The target was a cupin domain-containing protein from Bacteroidota.

Target sequence: MYESSRVKEGGPALHTHFDQDEMWYVLEGEFLIKVGDVIHQAKAGDTVFGPRNVPHCFAKIGKGDGRLLMTFQPAGKMEAFFQKVSEGALKTMSEAEQDKFREEHGFKRVGPPINQLKK

Starting nanobody, numbered sequentially along the chain: QVQLVESGGGSVQAGGSLRLSCAASGVTLSNYNIGWFRQAPGKQREFVAAIIRIGDGKYYADSVKGRFTITRDNAKNTMYLQMDSLKPEDTAVYYCNAAYYSYSRKRQNYWGQGTQVTVSS

A model of the two together, with the target as the first chain:
């Protein structure tokens, strides 16, 4: 299962998947990608792997747009999650509802975004 | 030693076609995420097309979707980029790429030397 994101700045909160491994392939721009205690500085052509049950997140760095391809193995409910998000599902939810929604799709937030970790 | 060697670049008029090849040695391409990137003068390297090892999907940049086709021949350990309906904005050096897919935290990333594609109007 593959999903691409166009990112101008920032990134998601630190999270972990229960039953899926994740891989990031940087298509454009530069990213910090945190996997456990390691922060990778990744740019076009770089691949980073995030095992299940290991906290991870990423953030766009540098000027311009970034593009990041994400894959999930097995896909689980991630296709359904991204479809619902593309339809605006998160915009109608409180933070608690968003957390429940993520857990229903096989992952949970476990910490702040990477930019709040790098002080 | 790992080598990725591009070939098939050249000059063509707009609307024409080219087929790029990337022959690999020292690695088996089916174990990698493989792809094509390009860089025009004064611009950053940009993504063109990829085949992702896990799963079976091909992925294309919006600017080339419908015109370019990435393929892999495992017996020849070679990947290809068929480029049809070429436009002047496709002018760039094209690089093939193989990125090691691993469950470890190690990252490995191989690039070819590049092949020039020039599309004249």
């Amino acid at each position: 299962m593959y999903e691409s994101s166009r990112v101008k700045e920032g990134g998601p909160a630190l999270h972990t998947h229960f039953d899926q491994d994740e891989m990031w392939y940087v298509l454009e721009g530069e990213f910090l990608i945190k996997v456990g205690d390691v922060i990778h500085q990744a740019k076009a052509g770089d691949t980073v792997f995030g095992p299940r049950n290991v906290p991870h997140c990423f953030a766009k760095i540098g000027k311009g747009d970034g593009r990041l391809l994400m894959t999930f193995q097995p896909a689980g409910k991630m296709e359904a999650f991204f479809q619902k998000v593309s339809e605006g599902a998160l915009k109608t939810m409180s933070e608690a509802e968003q957390d429940k929604f993520r857990e229903e799709h096989g992952f949970k937030r476990v910490g702040p975004p990477i930019n709040q970790l790098k002080k | 030693q790992v080598q990725l060697v591009e070939s098939g670049g050249g000059s063509v008029q707009a609307g024409g076609s080219l087929r790029l090849s990337c022959a690999a040695s020292g690695v088996t391409l089916s174990n990698y995420n493989i792809g094509w990137f390009r860089q025009a003068p004064g611009k950053q390297r940009e993504f063109v097309a990829a085949i992702i090892r896990i799963g079976d999907g091909k992925y294309y940049a919006d600017s080339v979707k419908g015109r370019f086709t990435i393929t892999r021949d495992n017996a020849k350990n070679t990947m290809y980029l068929q480029m049809d309906s070429l436009k002047p904005e496709d002018t760039a050096v094209y690089y093939c790429n193989a990125a090691y897919y691993s469950y470890s935290r190690k990252r490995q990333n191989y690039w070819g030397q590049g092949t020039q594609v020039t599309v004249s109007s």

All structures and effects on binding were computed, not measured, and reflect how a predictive model judged the interface.

## Mutant 1

Together, L29F in CDR1, D56G in CDR2 and Y103G in CDR3 rendered the binder less sticky toward the target in the prediction. Neither this mutant nor the starting design could be placed reliably on the target, so contacts offered no explanation. The starting design remained the running best.

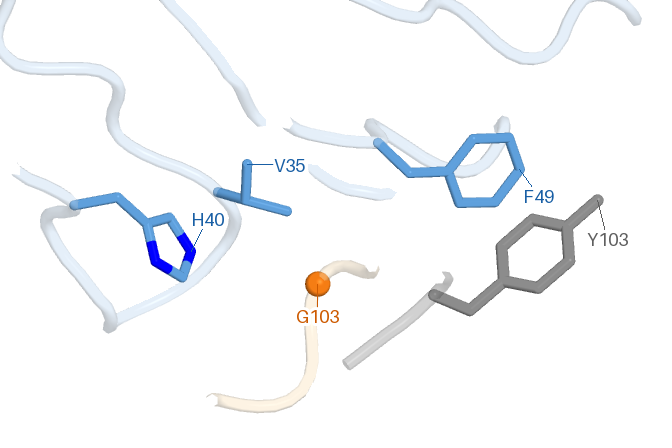
Y103G near target Val35, His40 and Phe49, with the old binder overlaid on the new pose; in all close-ups the old side chain is gray, the new one orange and target residues blue. In every panel, a dashed line is a polar contact in that particular model; some don't hold up in repeat predictions, and the text doesn't count them.

## Mutant 2

Introducing I52Y into CDR2 and A99P into CDR3 lowered the predicted affinity. Tyrosine added bulk and proline restricted the backbone, but with the binding mode uncertain, neither could be blamed. Both were dropped.

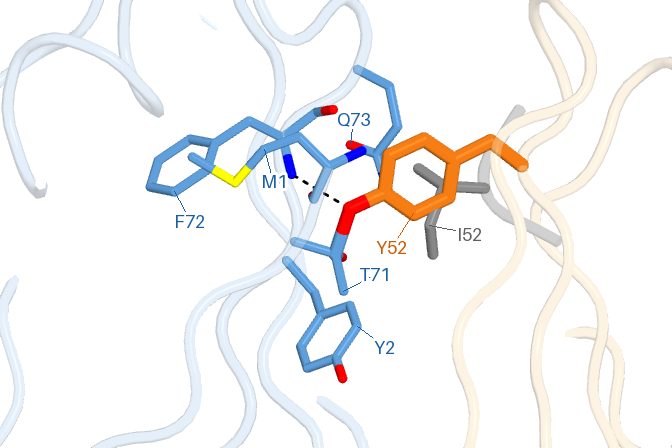
I52Y near target Tyr2, Thr71 and Gln73, with the old binder overlaid on the new pose.

## Mutant 3

Following G35N in CDR1 and R107S in CDR3, the binder was predicted to bind more weakly. The pair added a polar side chain and removed a positive charge, gave no dependable placement, and was discarded.

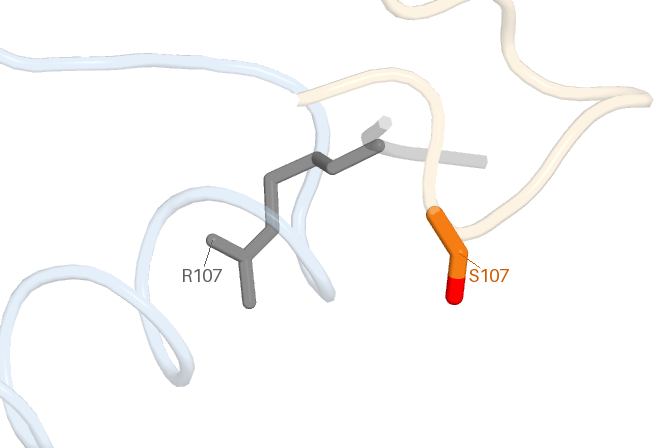
R107S, with the old binder overlaid on the new pose and no target residue close enough to draw.

## Mutant 4

The CDR3 mutation Y101F was computed to destabilize binding. It removed only a hydroxyl group, whose role could not be read from such uncertain structures. The binder kept Tyr101.

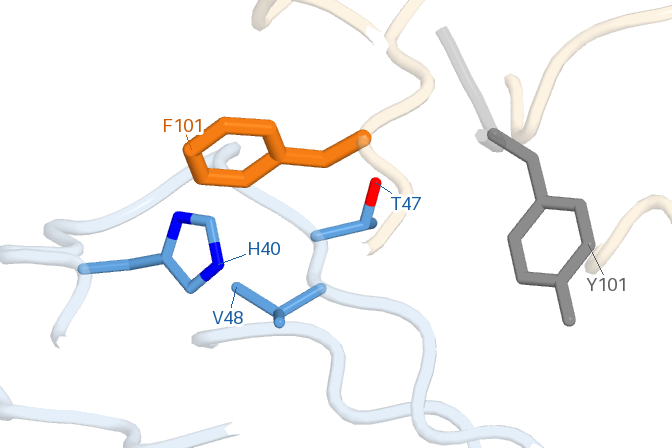
Y101F near target His40, Thr47 and Val48, with the old binder overlaid on the new pose.

## Mutant 5

With Y100H and S104F made in CDR3, the binder was expected to bind about equally well. Altering the loop's aromatic residues left its position on the target unresolved, and the running best was unchanged.

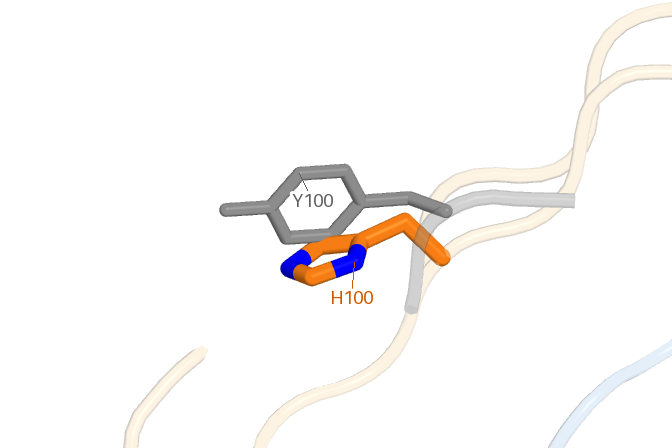
Y100H, with no target residue close enough to draw.

## Mutant 6

In the presence of N97F and R105G, both in CDR3, modelled binding appeared diminished. Each removed a side chain capable of hydrogen bonding, although no trustworthy contacts linked this to the outcome. Neither was kept.

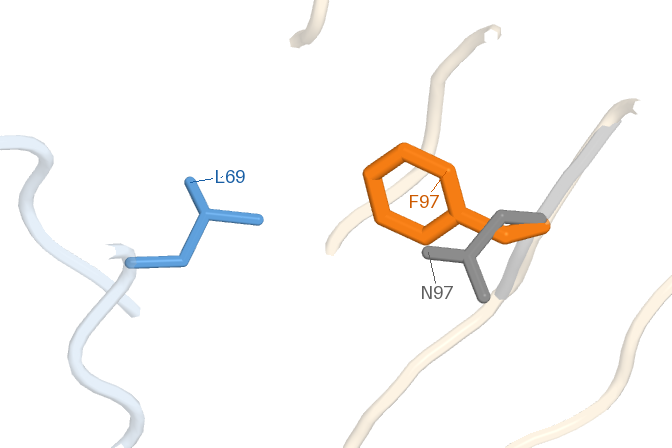
N97F near target Leu69, with the old binder overlaid on the new pose.

## Mutant 7

I52K made the binder less sticky in the prediction. A charged side chain may have been a poor substitute for a hydrophobic one in this part of CDR2, but the placement was too doubtful to tell. The binder kept Ile52.

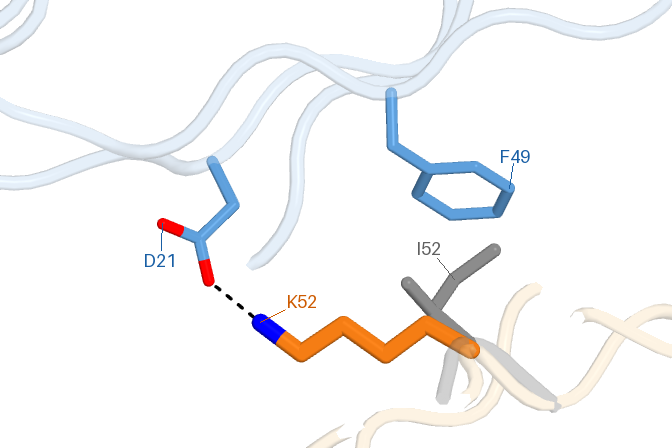
I52K near target Asp21 and Phe49, with the old binder overlaid on the new pose.

## Mutant 8

Introducing G35W into CDR1 and N109H into CDR3 reduced the computed affinity. The added rings produced no convincing complex to interpret, and the starting design stayed the running best.

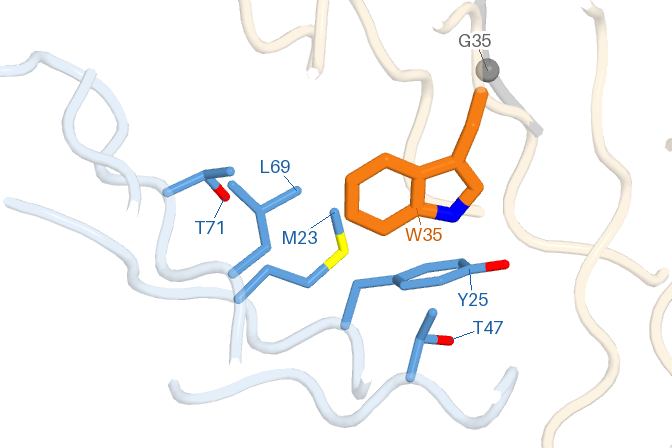
G35W near target Met23, Tyr25, Thr47 and Leu69, with the old binder overlaid on the new pose.

## Mutant 9

Following A99S in CDR3, the binder was predicted to bind more strongly, and a well-defined complex emerged. The binder's Ser99 formed hydrogen bonds with target Thr47 and the backbone of target Gly45. Its hydroxyl, which alanine lacked, probably anchored the loop against this target strand while adding little bulk. This mutant became the running best.

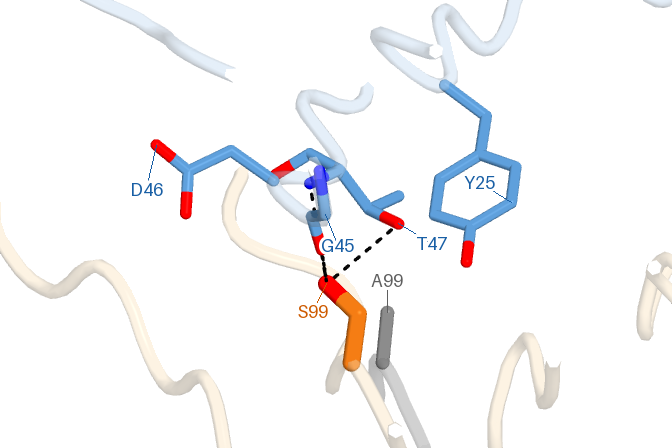
A99S beside target Tyr25, Gly45, Asp46 and Thr47.

## Mutant 10

The CDR3 pair Y103S and N109K was computed to stabilize binding. Binder Asn109 had formed a hydrogen bond with target Asp46, and lysine replaced it with a salt bridge, matching the acidic side chain with a positive charge. Binder Tyr103 had rested against target Phe49, whereas serine made no lasting contact.

Elsewhere, binder Arg105 settled against target Phe49 and Pro51, and binder Asn97 gained a hydrogen bond to the backbone of target Gly45. Binder Ile52 and Ile54 lost contact with target Tyr2. The salt bridge was a plausible source of the gain, though untested alone, and both mutations were carried forward.

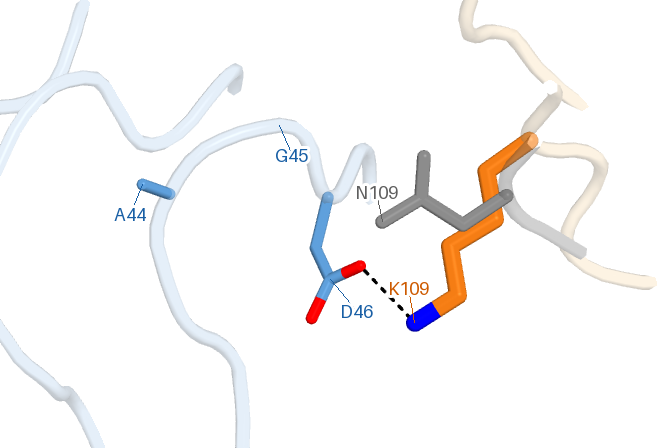
N109K beside target Ala44, Gly45 and Asp46.

## Mutant 11

With N31D in CDR1 and Y100S and Q108Y in CDR3, the binder was expected to bind better. The mutated residues' own contacts did not explain this. Binder positions 31 and 108 had no persistent partner before or after, and position 100 exchanged a hydrogen bond with target Gln73 for a marginal contact with target Thr47.

The benefit may have been indirect. Binder Arg53 gained contact with target Met23, while binder Ser104 formed a backbone hydrogen bond with target His40 and met target Pro51. Binder Arg105 left target Phe49 and Pro51. All three mutations entered the running best.

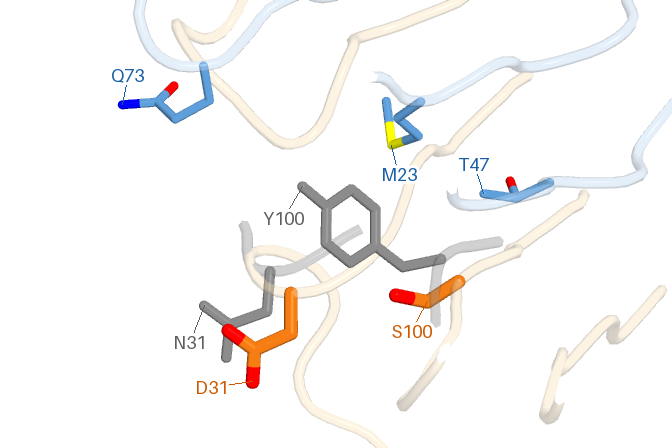
Y100S and N31D, with target Met23, Thr47 and Gln73.

## Mutant 12

In the presence of the reversion S99A, predicted binding appeared diminished. Binder Ser99 had lain against target Tyr25 and hydrogen-bonded to the backbones of target Gly45 and Thr47, as well as the Thr47 side chain. Alanine merely touched target Asp46, and binder Arg53 lost target Met23. This single change supported the inference that the hydroxyl mattered, and serine was retained.

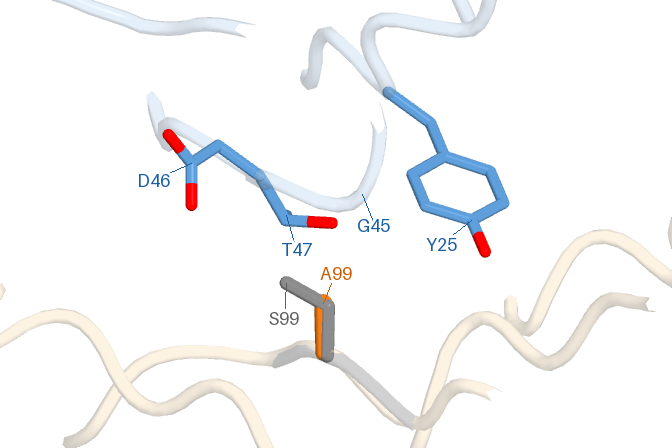
S99A beside target Tyr25, Gly45, Asp46 and Thr47.

## Mutant 13

The CDR2 mutations I52L and G57I rendered the binder stickier in the prediction. Binder Leu52 covered target Tyr25 and Leu69, as isoleucine had. Binder Gly57 had only grazed target Tyr2, whereas isoleucine supplied a hydrophobic side chain to lie against that aromatic residue.

Binder Phe37, in the framework, also gained contact with target Tyr25 and Gly45, and binder Lys109 with Gly45. Fuller coverage of the target's strands probably helped, although the two mutations were not separated. Both joined the running best.

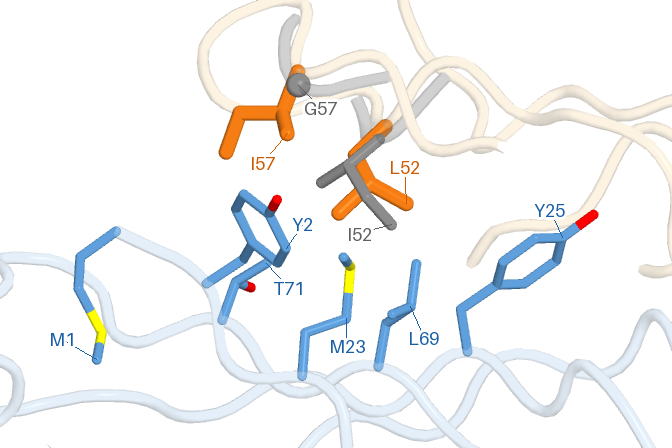
I52L and G57I, with target Tyr2, Met23, Tyr25 and Leu69.

## Mutant 14

Introducing I34T into CDR1 and S99L into CDR3 sharply lowered the predicted affinity, and the binder could no longer be placed reliably. Binder Ile34 had only brushed target Tyr25, but Ser99 had supplied hydrogen bonds to target Gly45 and Thr47. Leucine was bulkier and had no hydroxyl, making it the likelier cause, though I34T may have contributed. Both were rejected.

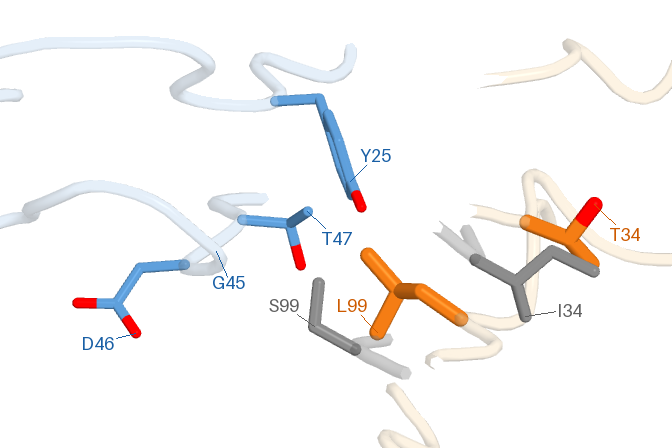
S99L and I34T, with target Tyr25, Gly45, Asp46 and Thr47.

## Mutant 15

Following N33K in CDR1, I54M in CDR2 and S104I in CDR3, the binder was predicted to bind far more weakly and lost its defined placement. Binder Asn33 had fitted against target Met23 and Tyr25 while hydrogen-bonding to Thr47. Binder Ile54 had contacted target Met23 and Gln73, and binder Ser104 had met target Phe49 and Pro51, with a backbone hydrogen bond to His40.

A long, charged lysine may have suited the partly hydrophobic site of Asn33 poorly, but all three mutations altered interface residues and none could be singled out. The running best stood.

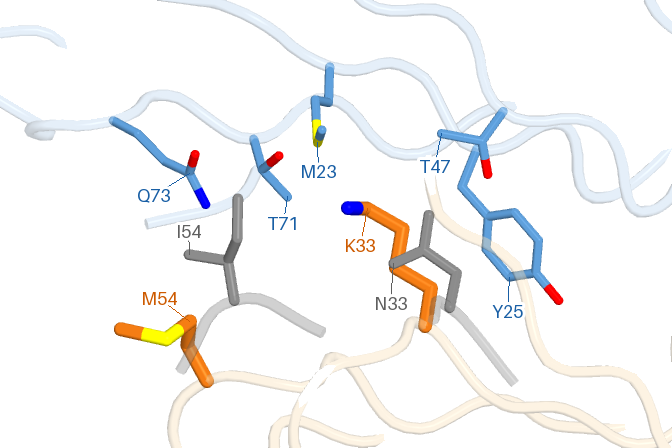
N33K and I54M, with target Met23, Tyr25, Thr47 and Gln73.

## Mutant 16

S103N in CDR3 was computed to be roughly neutral for binding. Serine and asparagine both only skimmed target Phe49, suggesting that this peripheral position accepted either small polar residue. Serine was kept.

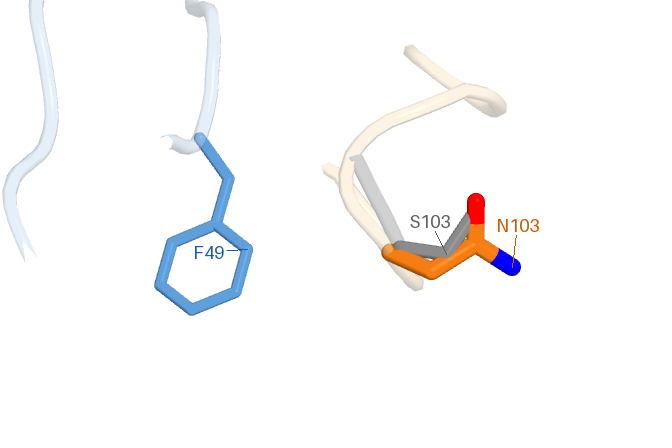
S103N beside target Phe49.

## Mutant 17

With Y101F made in the running best, the binder was expected to bind about equally well. Phenylalanine preserved the tyrosine's contacts with target Met23, Thr47 and Phe49, although binder Lys109 lost its contact with target Gly45. The ring therefore seemed to matter more than the hydroxyl in this complex. The same mutation had been unfavorable in the poorly placed starting design, so the tolerance apparently depended on context. Tyrosine stayed.

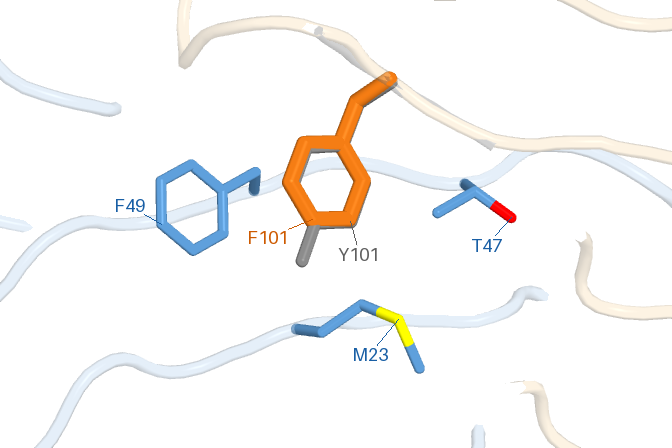
Y101F beside target Met23, Thr47 and Phe49.

## Mutant 18

In the presence of N33L in CDR1 and K109Y in CDR3, modelled binding appeared greatly diminished. Binder Leu33 still met target Met23 and Tyr25 but could not reproduce the asparagine's hydrogen bond to Thr47. Binder Tyr109 gave up the lysine's salt bridge with target Asp46 and its contact with Gly45, only glancing off Thr47.

The binder shifted on the target, and its Leu52, Arg53 and Asn97 lost interactions with target Tyr25, Met23 and the Gly45 backbone, respectively. Removing both polar anchors from the same target strand probably caused the shift, though their separate effects were unknown. Neither mutation was kept.

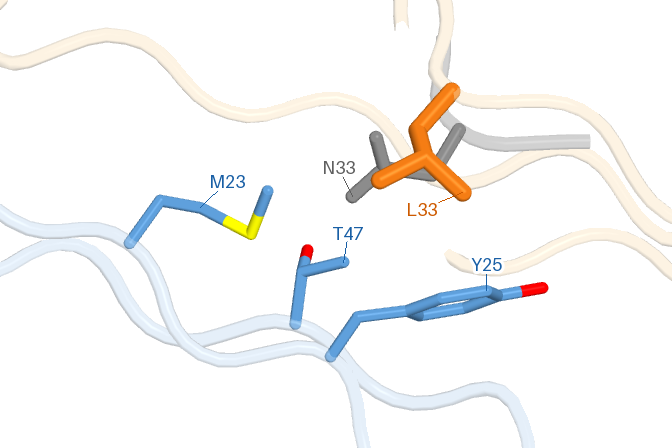
N33L beside target Met23, Tyr25 and Thr47.

## Mutant 19

Y59S in CDR2 and N97K in CDR3 left the binder less sticky in the prediction. Binder Tyr59 had spanned target Tyr2, Ser4, Leu27 and Leu69, with hydrogen bonds to Ser4 and Arg67. The shorter serine kept only faint contacts. Binder Lys97 exchanged the asparagine's hydrogen bonds to target Tyr25 and the Gly45 backbone for one to the Ala44 backbone and a salt bridge with Asp46.

Binder Phe37 lost target Tyr25 and Leu27, and binder Arg53 lost target Met23. New interactions, including a salt bridge from binder Asp62 to target Arg6, apparently did not compensate. Both mutations were dropped.

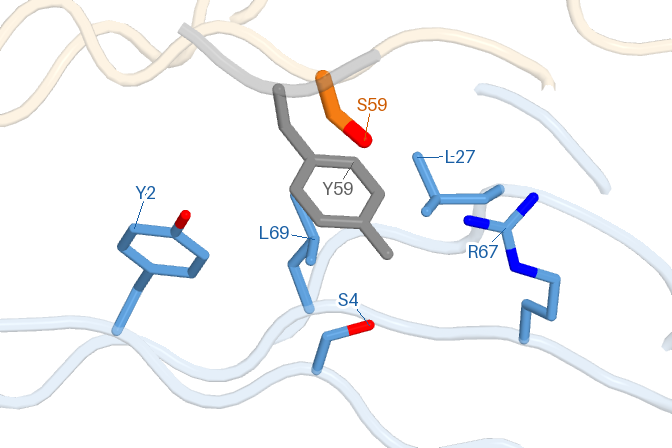
Y59S beside target Tyr2, Ser4, Leu27, Arg67 and Leu69.

## The design and its interface

Mutant 13 was the overall best, carrying N31D, I52L, G57I, A99S, Y100S, Y103S, Q108Y and N109K. It was predicted to bind far better than the starting design, with a confidently modelled interface.

Final sequence: QVQLVESGGGSVQAGGSLRLSCAASGVTLSDYNIGWFRQAPGKQREFVAAILRIGDIKYYADSVKGRFTITRDNAKNTMYLQMDSLKPEDTAVYYCNASSYSSSRKRYKYWGQGTQVTVSS

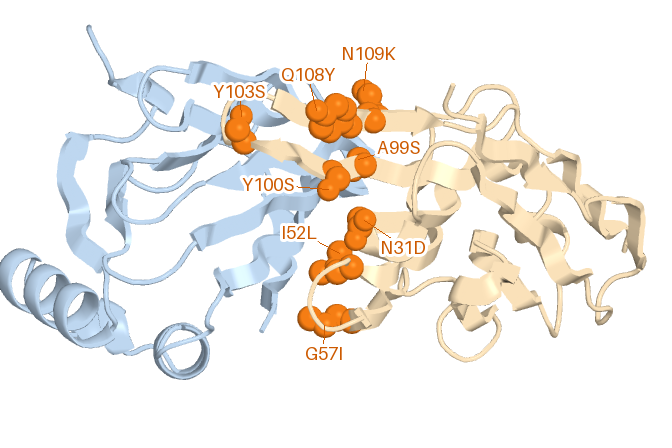
The final complex, with the target pale blue, the binder pale orange and side chains that differ from the start as orange spheres.

The predictions favored polar anchors along the target strand from Gly45 to Thr47. The best supported was a small hydroxyl-bearing residue at binder position 99, tested alone in both directions. Binder Asn33 and Asn97 added hydrogen bonds, while Lys109 and Arg107 paired with target Asp46. Binder Arg105 similarly complemented target Asp37.

They also favored hydrophobic coverage of target Tyr2, Met23, Tyr25, Leu27, Phe49 and Leu69. Aliphatic residues at binder positions 52, 54 and 57, framework Phe37 and Phe47, and an aromatic ring at 101 provided it, together with Tyr59, which combined a broad ring with hydrogen bonding.

The clearest change to avoid was removal of the hydroxyl at binder position 99. Lysine at 52 was also disfavored, though only in the starting design. On evidence from combined mutations, the predictions further argued against replacing binder Asn33 or Asn97, shortening Tyr59, or giving up the positive charge at 109.